The target was a heme-binding protein from Pseudomonadota. Its site spanned helices and loops, mixing hydrophobic patches with polar and charged groups.

Target sequence: MAETEQFLKLTHEGALTALNAGITKAAEMNQPQCISIVDNGGNLLAFIRMNGAFHMSMETSIRKARTAACYGDPSGGLMEGVDIKLAIGTDGQRINLPGGLPIIVDGHCIGGVGVGSGTGEQDREVAAAAIAAIPSSMSF

Starting 65-residue minibinder: MEEKIREFAELIVEYVFEEAGKPTQSQADEALFVSLTYAKKNLGFSVDDLLRYAEVFYEVFEESQ

Modelled complex:
Amino acid sequence: MAETEQFLKLTHEGALTALNAGITKAAEMNQPQCISIVDNGGNLLAFIRMNGAFHMSMETSIRKARTAACYGDPSGGLMEGVDIKLAIGTDGQRINLPGGLPIIVDGHCIGGVGVGSGTGEQDREVAAAAIAAIPSSMSF
Amino acid sequence: MEEKIREFAELIVEYVFEEAGKPTQSQADEALFVSLTYAKKNLGFSVDDLLRYAEVFYEVFEESQ
């Protein structure tokens, strides 16, 4: 049994690559977004509020990214009735809204992307475009 | 406490409409989650107050559409 293991880390260059892909997708959709990229610990690596994006999405894009990175799954998948209580219990660190996707490479969850300001579907599409720019990332 | 909960919900919903004009459901949901954190930290809302606030928030949002 090993007390330590090698890990895979998302770099700030990878975060910027994902961010730029998200910006491009949002622009193609004519939907300004807030886009956040976090590492596996939920630490912010890159962020944008596109002109016209909803200001509260600055906070919620980060929370969606953290939620997805923590779960290793898309945000917004919790059962009705659990979601508000979980948000209260985690001081808002877990948010049950669509638009967060984990960044998974070679079986390692190395971070997350979170997108807000559009519809849930638009947010998810932008997040998908962002993670697709990372080589070998899992699709959602 | 019911009055304080409703006053805060009205304030947040007013902000959402002022910024968005015709806010989407997603924008309303985002505002709810952000304001839950604020109310817990700054307005002394208990867990039960916050659960009630979430209900009142959506009532006010629906009334404002």
């Amino acid at each position: 049994m090993a007390e330590t293991e090698q890990f895979l880390k998302l770099t700030h260059e990878g975060a910027l690559t994902a961010l730029n892909a998200g910006i491009t997708k949002a622009a193609e959709m004519n939907q300004p977004q807030c886009i956040s990229i976090v590492d596996n610990g939920g630490n912010l690596l890159a962020f944008i509020r596109m002109n016209g994006a909803f200001h509260m999405s600055m906070e919620t894009s980060i929370r969606k990214a953290r939620t997805a990175a923590c779960y290793g799954d898309p945000s917004g998948g919790l059962m009705e009735g659990v979601d508000i209580k979980l948000a209260i219990g985690t001081d808002g660190q877990r948010i049950n809204l669509p638009g967060g996707l984990p960044i998974i490479v070679d079986g390692h969850c190395i971070g997350g992307v979170g997108v807000g300001s559009g519809t849930g579907e638009q947010d998810r599409e932008v997040a998908a475009a962002a993670i697709a720019a990372i080589p070998s990332s899992m699709s959602f | 406490m019911e009055e304080k909960i409703r006053e805060f919900a009205e304030l947040i919903v007013e902000y959402v409409f002022e910024e968005a004009g015709k806010p989407t459901q997603s924008q309303a949901d985002e505002a709810l989650f952000v304001s839950l954190t604020y109310a817990k930290k700054n307005l002394g809302f208990s867990v039960d107050d916050l659960l009630r606030y979430a209900e009142v928030f959506y009532e006010v949002f629906e009334e404002s559409q």

All structures and binding outcomes here were computed, not measured. Each step edited the reference, meaning the best binder so far.

## Step 1: Ala31→Met

Ala31, on binder helix 2, rested against target Met56. The Ala31→Met variant was dropped, with far worse predicted binding. Methionine still touched Met56, but binder Val16 lost target Phe54, suggesting that the added bulk disturbed nearby packing.

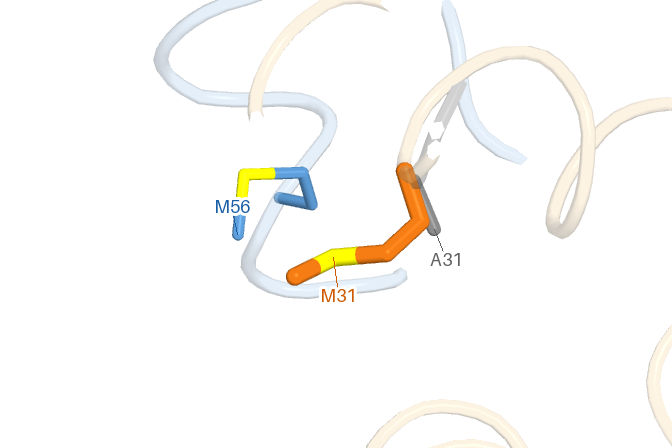
Ala31→Met beside target Met56, with the old side chain gray, the new one orange and target residues blue. Dashes in these pictures mark polar contacts in a single prediction; some don't hold up in repeat predictions, and the text doesn't count them.

## Step 2: Phe33→Tyr

Phe33, on helix 2, sat among target Ile84, Ala87, Ile95 and Leu97. The sequence containing Phe33→Tyr was predicted to bind more tightly and became the reference. Tyrosine kept that packing and added contact with target Asn96, including a backbone hydrogen bond, probably through its hydroxyl.

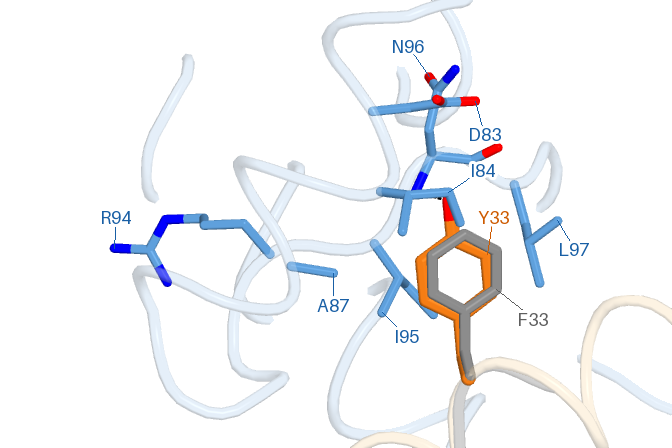
Phe33→Tyr with target Ile84, Ile95, Asn96 and Leu97.

## Step 3: Ala20→Lys

Ala20, on helix 1, had no consistent target contact. The variant's predicted affinity increased, and the edit was carried forward. Lysine reached target Phe54, probably using its hydrocarbon stem, and binder Gln27 gained a hydrogen bond to the target's Ser117 backbone.

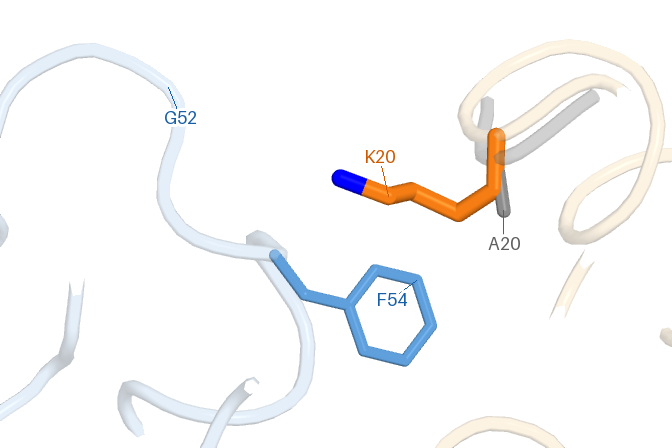
Ala20→Lys near target Gly52 and Phe54.

## Step 4: Tyr33→Glu + Thr37→Glu + Lys40→Met

On helix 2, Tyr33 occupied its hydrophobic patch, Thr37 hydrogen-bonded to target Arg63, and Lys40 engaged target Asp91 and the Ile88 backbone. Against the reference, modelled binding was far inferior. No reliable pose emerged. Losing ring packing and a salt bridge could both have hurt, but the edits' effects were not separable.

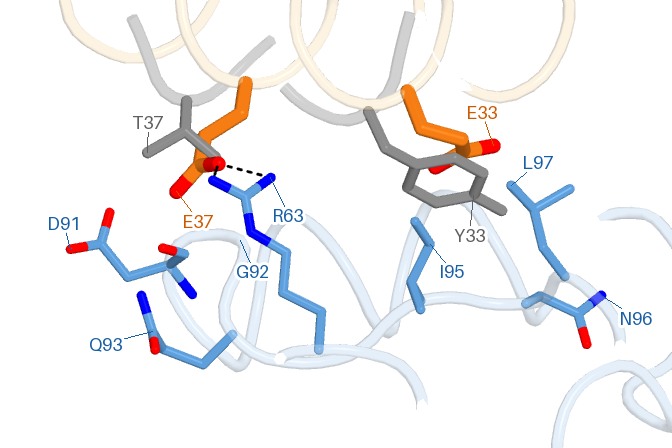
Tyr33→Glu and Thr37→Glu with target Arg63, Asp91 and Ile95.

## Step 5: Val16→Tyr + Ala31→Asp + Val34→Asp

Val16, on helix 1, touched target Phe54; on helix 2, Ala31 touched target Met56, and Val34 both Met56 and Glu59. The model indicated severely impaired binding and could not place the binder confidently. Two carboxylates facing methionine and glutamate were plausibly costly, though the tyrosine may have contributed.

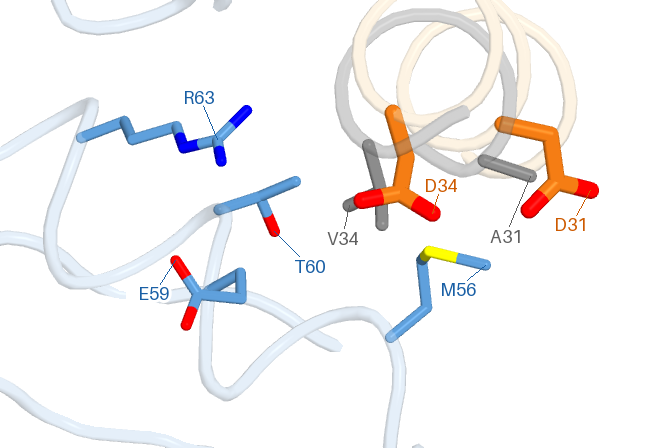
Ala31→Asp and Val34→Asp near target Met56 and Glu59.

## Step 6: Tyr33→Thr

Tyr33 spanned target Ile84, Ala87 and Ile95 through Leu97. The predicted interface with threonine was far worse than the reference's. Of those partners only Ile95 remained, suggesting that a short hydroxyl-bearing side chain could not replace the ring.

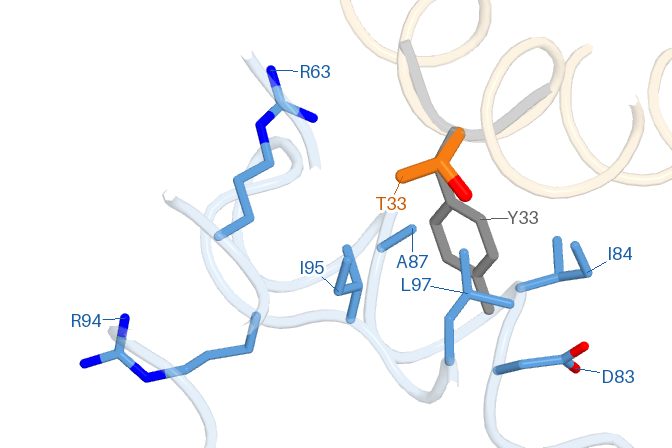
Tyr33→Thr with target Ile84, Ala87, Ile95 and Leu97.

## Step 7: Tyr33→Arg

Tyr33 combined hydrophobic packing with its bond to target Asn96. The arginine variant was discarded, with far weaker computed binding. It had no dependable pose; arginine offered length, but its charge probably suited this nonpolar patch poorly.

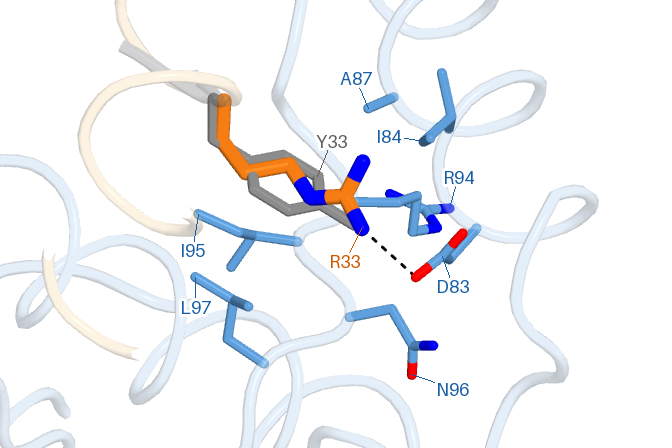
Tyr33→Arg among target Ile84, Ile95 and Asn96.

## Step 8: Tyr15→Phe

Tyr15, on helix 1, leaned on target Met56. The sequence containing Tyr15→Phe was predicted to bind about as tightly, so tyrosine stayed. Phenylalanine made no persistent contact, suggesting that this interaction contributed little.

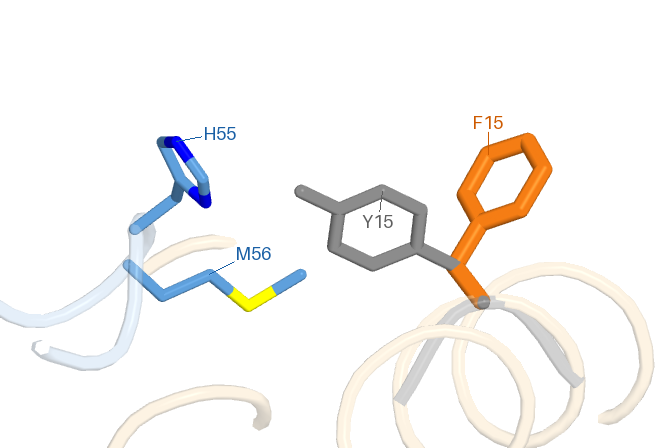
Tyr15→Phe beside target His55 and Met56.

## Step 9: Glu30→Ser

Glu30, on helix 2, hydrogen-bonded to target Ser57, Thr60 and the Ser117 backbone, despite the target's nearby Asp123. The variant's predicted affinity decreased sharply. Serine retained only Thr60 and was probably too short to span this polar network.

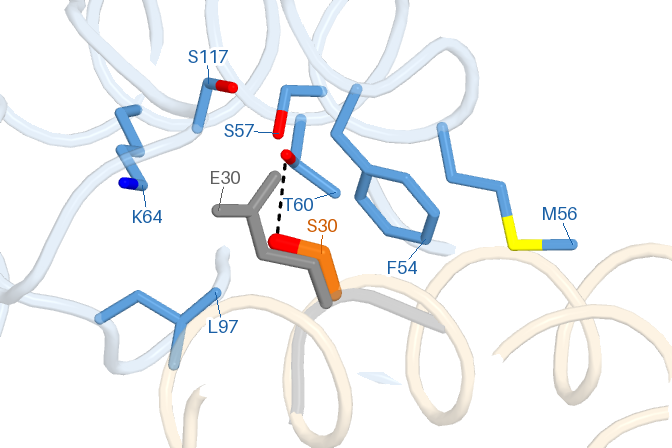
Glu30→Ser with target Ser57, Thr60, Lys64 and Ser117.

## Step 10: Thr37→Asp

Thr37 hydrogen-bonded to target Arg63. Compared with the reference, the aspartate variant's modelled binding was inferior. It formed a salt bridge with Arg63, while binder Tyr33 lost its backbone bond to that residue. The new ion pair may not have repaid the cost of stripping water from a carboxylate.

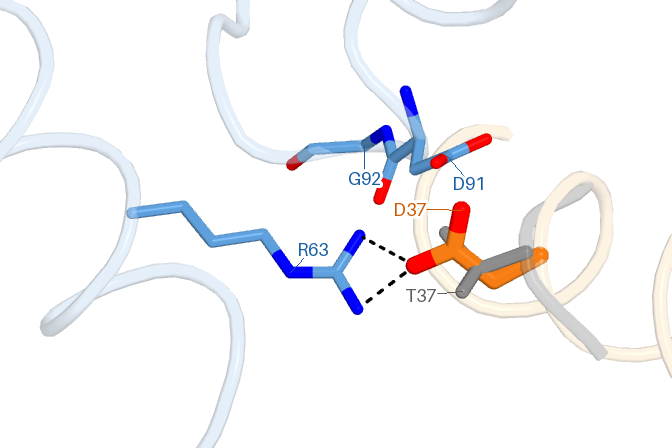
Thr37→Asp near target Arg63, Asp91 and Gly92.

## Step 11: Thr24→Leu

Thr24, in the loop before helix 2, had no stable target partner. The model indicated improved binding, and leucine joined the reference. It lay against target Gly118 and Thr119, while binder Ser26 gained a hydrogen bond to the Gly118 backbone. Covering more of this target loop probably helped.

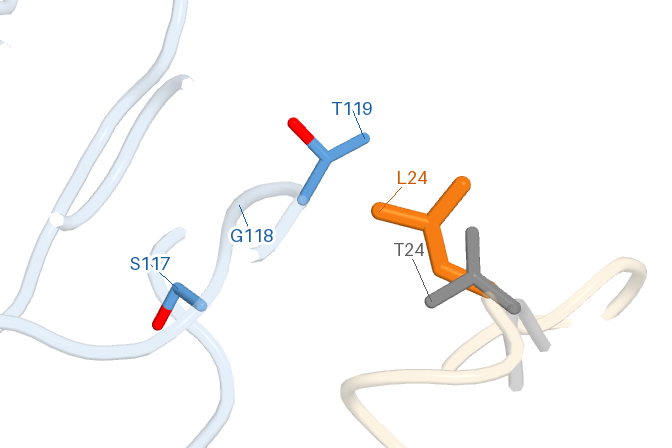
Thr24→Leu beside target Ser117, Gly118 and Thr119.

## Step 12: Gln27→His

Gln27, on helix 2, touched target Phe54 and hydrogen-bonded to the Ser117 backbone. The predicted interface with histidine was about equal, leaving the reference unchanged. Histidine preserved both interactions and also rested on Ser117, apparently doing much the same job.

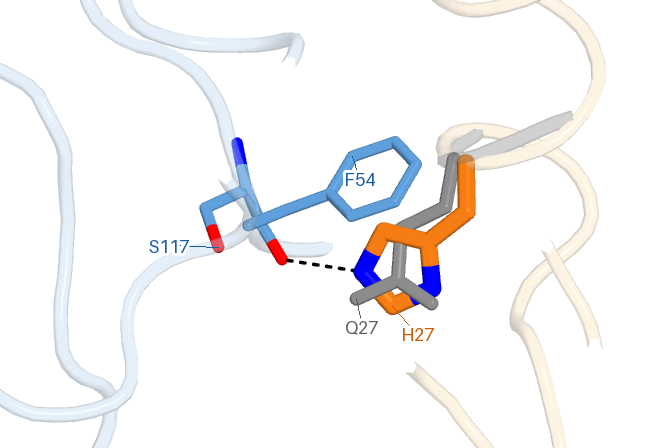
Gln27→His with target Phe54 and Ser117.

## Step 13: Lys20→Met

Lys20 lay on target Phe54 and, in this reference, hydrogen-bonded to the target's Gly52 backbone. The variant brought no clear predicted gain or loss, so lysine stayed. Methionine kept only Phe54, suggesting that packing mattered more here than charge.

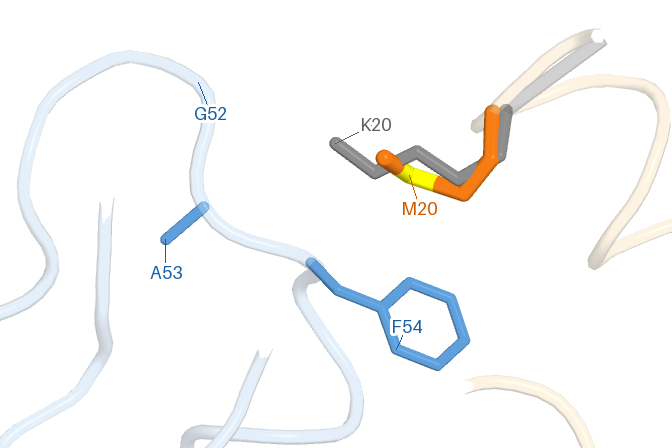
Lys20→Met near target Gly52, Ala53 and Phe54.

## Step 14: Glu30→Leu

Alongside its hydrogen bonds, Glu30 here formed a salt bridge with target Lys64. The sequence containing Glu30→Leu was predicted to bind far more loosely. No trustworthy pose resulted, plausibly because leucine's side chain could satisfy none of those polar partners.

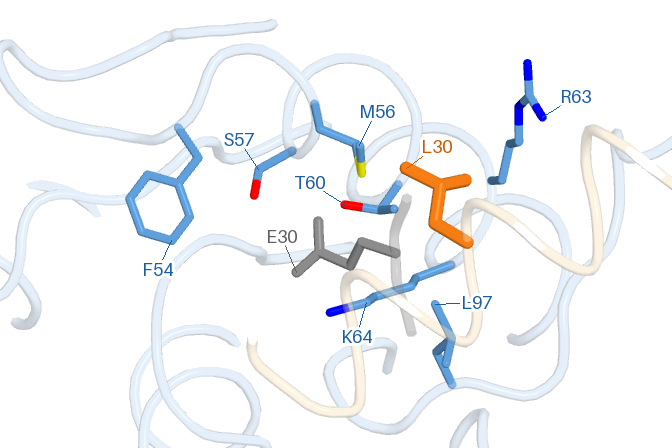
Glu30→Leu among target Ser57, Thr60 and Lys64.

## Step 15: Glu14→Lys + Lys20→Leu + Thr37→Leu

Glu14, on helix 1, had no regular contact; Lys20 met target Gly52 and Phe54, and Thr37 bonded to target Arg63. Predicted affinity increased, and all three edits were kept. Lys14 remained unengaged, Leu20 retained Phe54, and Leu37 nestled against target Arg63, Asp91 and Gly92. Broader packing may have outweighed lost hydrogen bonds, but no edit could be credited alone.

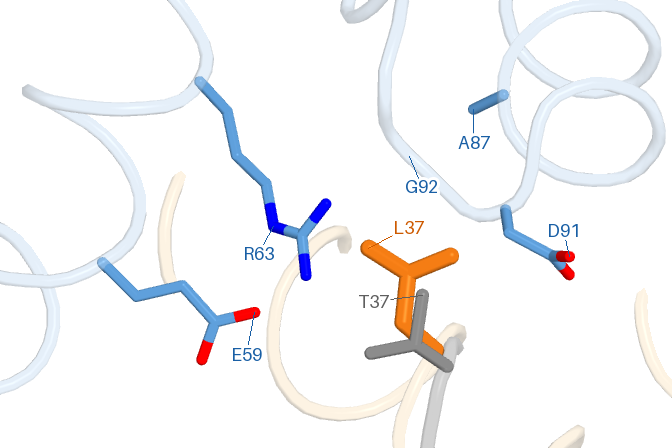
Thr37→Leu with target Arg63, Asp91 and Gly92.

## Step 16: Leu37→Pro

Leu37 covered target Arg63, Asp91 and Gly92. The computed interface with proline was far worse than the reference's. Proline touched only Asp91, and binder Leu36 and Lys40 also lost contacts, consistent with proline distorting helix 2.

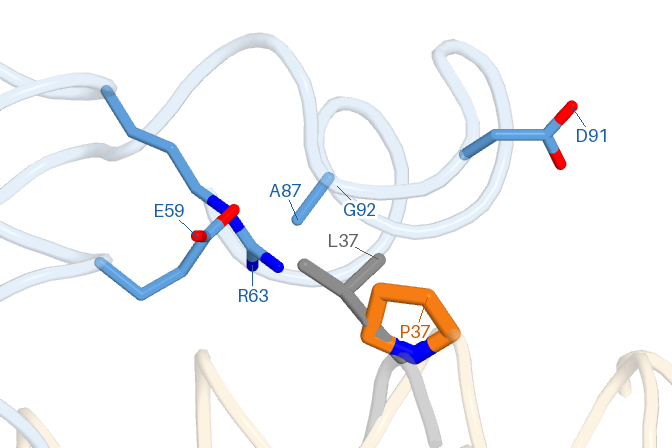
Leu37→Pro near target Arg63, Asp91 and Gly92.

## Step 17: Ser26→Asp

Ser26, early in helix 2, touched target Thr119 and hydrogen-bonded to the Gly118 backbone. The variant was a predicted draw and was not adopted. Aspartate kept Thr119 and bonded to the target's Gly120 backbone instead, apparently an even trade.

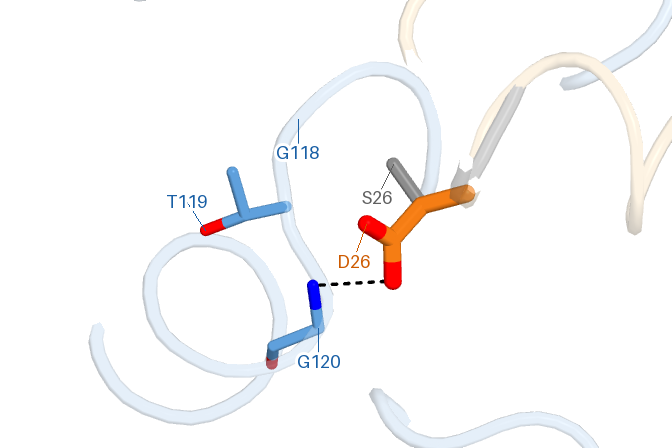
Ser26→Asp beside target Gly118, Thr119 and Gly120.

## Step 18: Leu32→Phe + Leu37→Asp + Phe45→Trp

On helix 2, Leu32 grazed target Ile84 and Leu37 covered Arg63, Asp91 and Gly92; Phe45, in a binder loop, had no lasting contact. This sequence was predicted to bind about as tightly, so the reference stood. Phe32 pressed on Ile84, which binder Tyr33 and Leu36 lost, Asp37 salt-bridged Arg63, and Trp45 remained unengaged. Gains and losses may have cancelled.

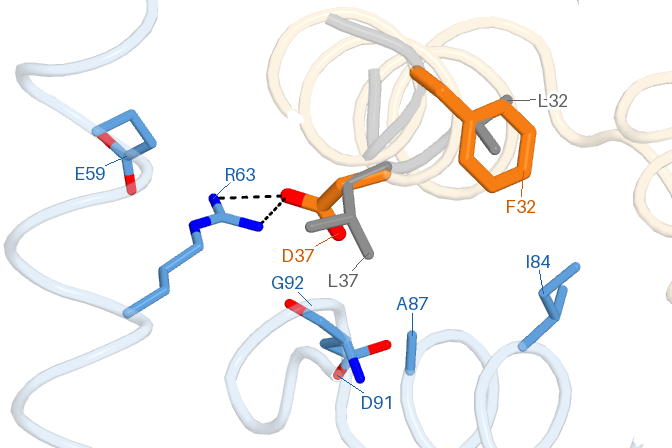
Leu32→Phe and Leu37→Asp with target Arg63, Ile84 and Gly92.

## The final design and what the target favored

The best design came from step 15, with far better predicted binding than the start. It carried Glu14→Lys + Ala20→Leu + Thr24→Leu + Phe33→Tyr + Thr37→Leu.

Final sequence: MEEKIREFAELIVKYVFEELGKPLQSQADEALYVSLLYAKKNLGFSVDDLLRYAEVFYEVFEESQ

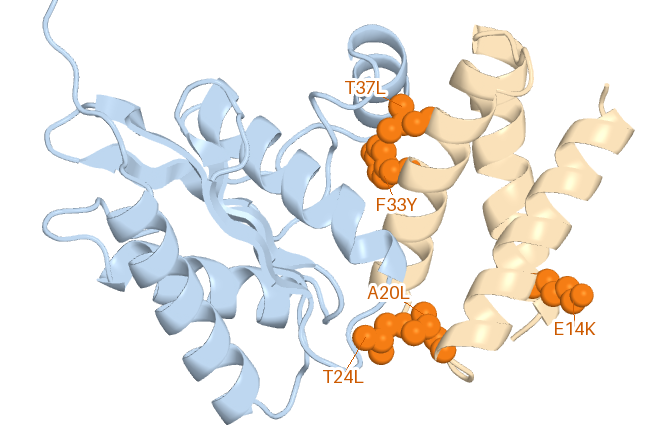
The final complex, with the target pale blue, the binder pale orange and side chains differing from the start as orange spheres.

The predictions favored two anchors on binder helix 2. Position 30 needed glutamate's reach and polarity among target Ser57, Thr60, Lys64 and Ser117. Position 33 needed an aromatic ring against target Ile84, Ala87, Ile95 and Leu97. Tyrosine did best, although its bond to target Asn96 was absent from the final model.

Around these anchors, the models favored a side chain with enough hydrocarbon at binder position 20 to reach target Phe54, leucine at 24 against the target's Gly118 loop, and, as part of a combined edit, leucine at 37. Binder positions 15, 26 and 27 tolerated the replacements tried. Binder Lys40, Leu50 and Leu51 lined target Ile88, but were never tested individually.

The predictions argued against shrinking either anchor, making position 30 nonpolar, putting charge at 33, crowding target Met56 from position 31, or placing proline at 37. Acids facing Met56 were also suspect, and adding a salt bridge to target Arg63 was not by itself enough to improve predicted binding.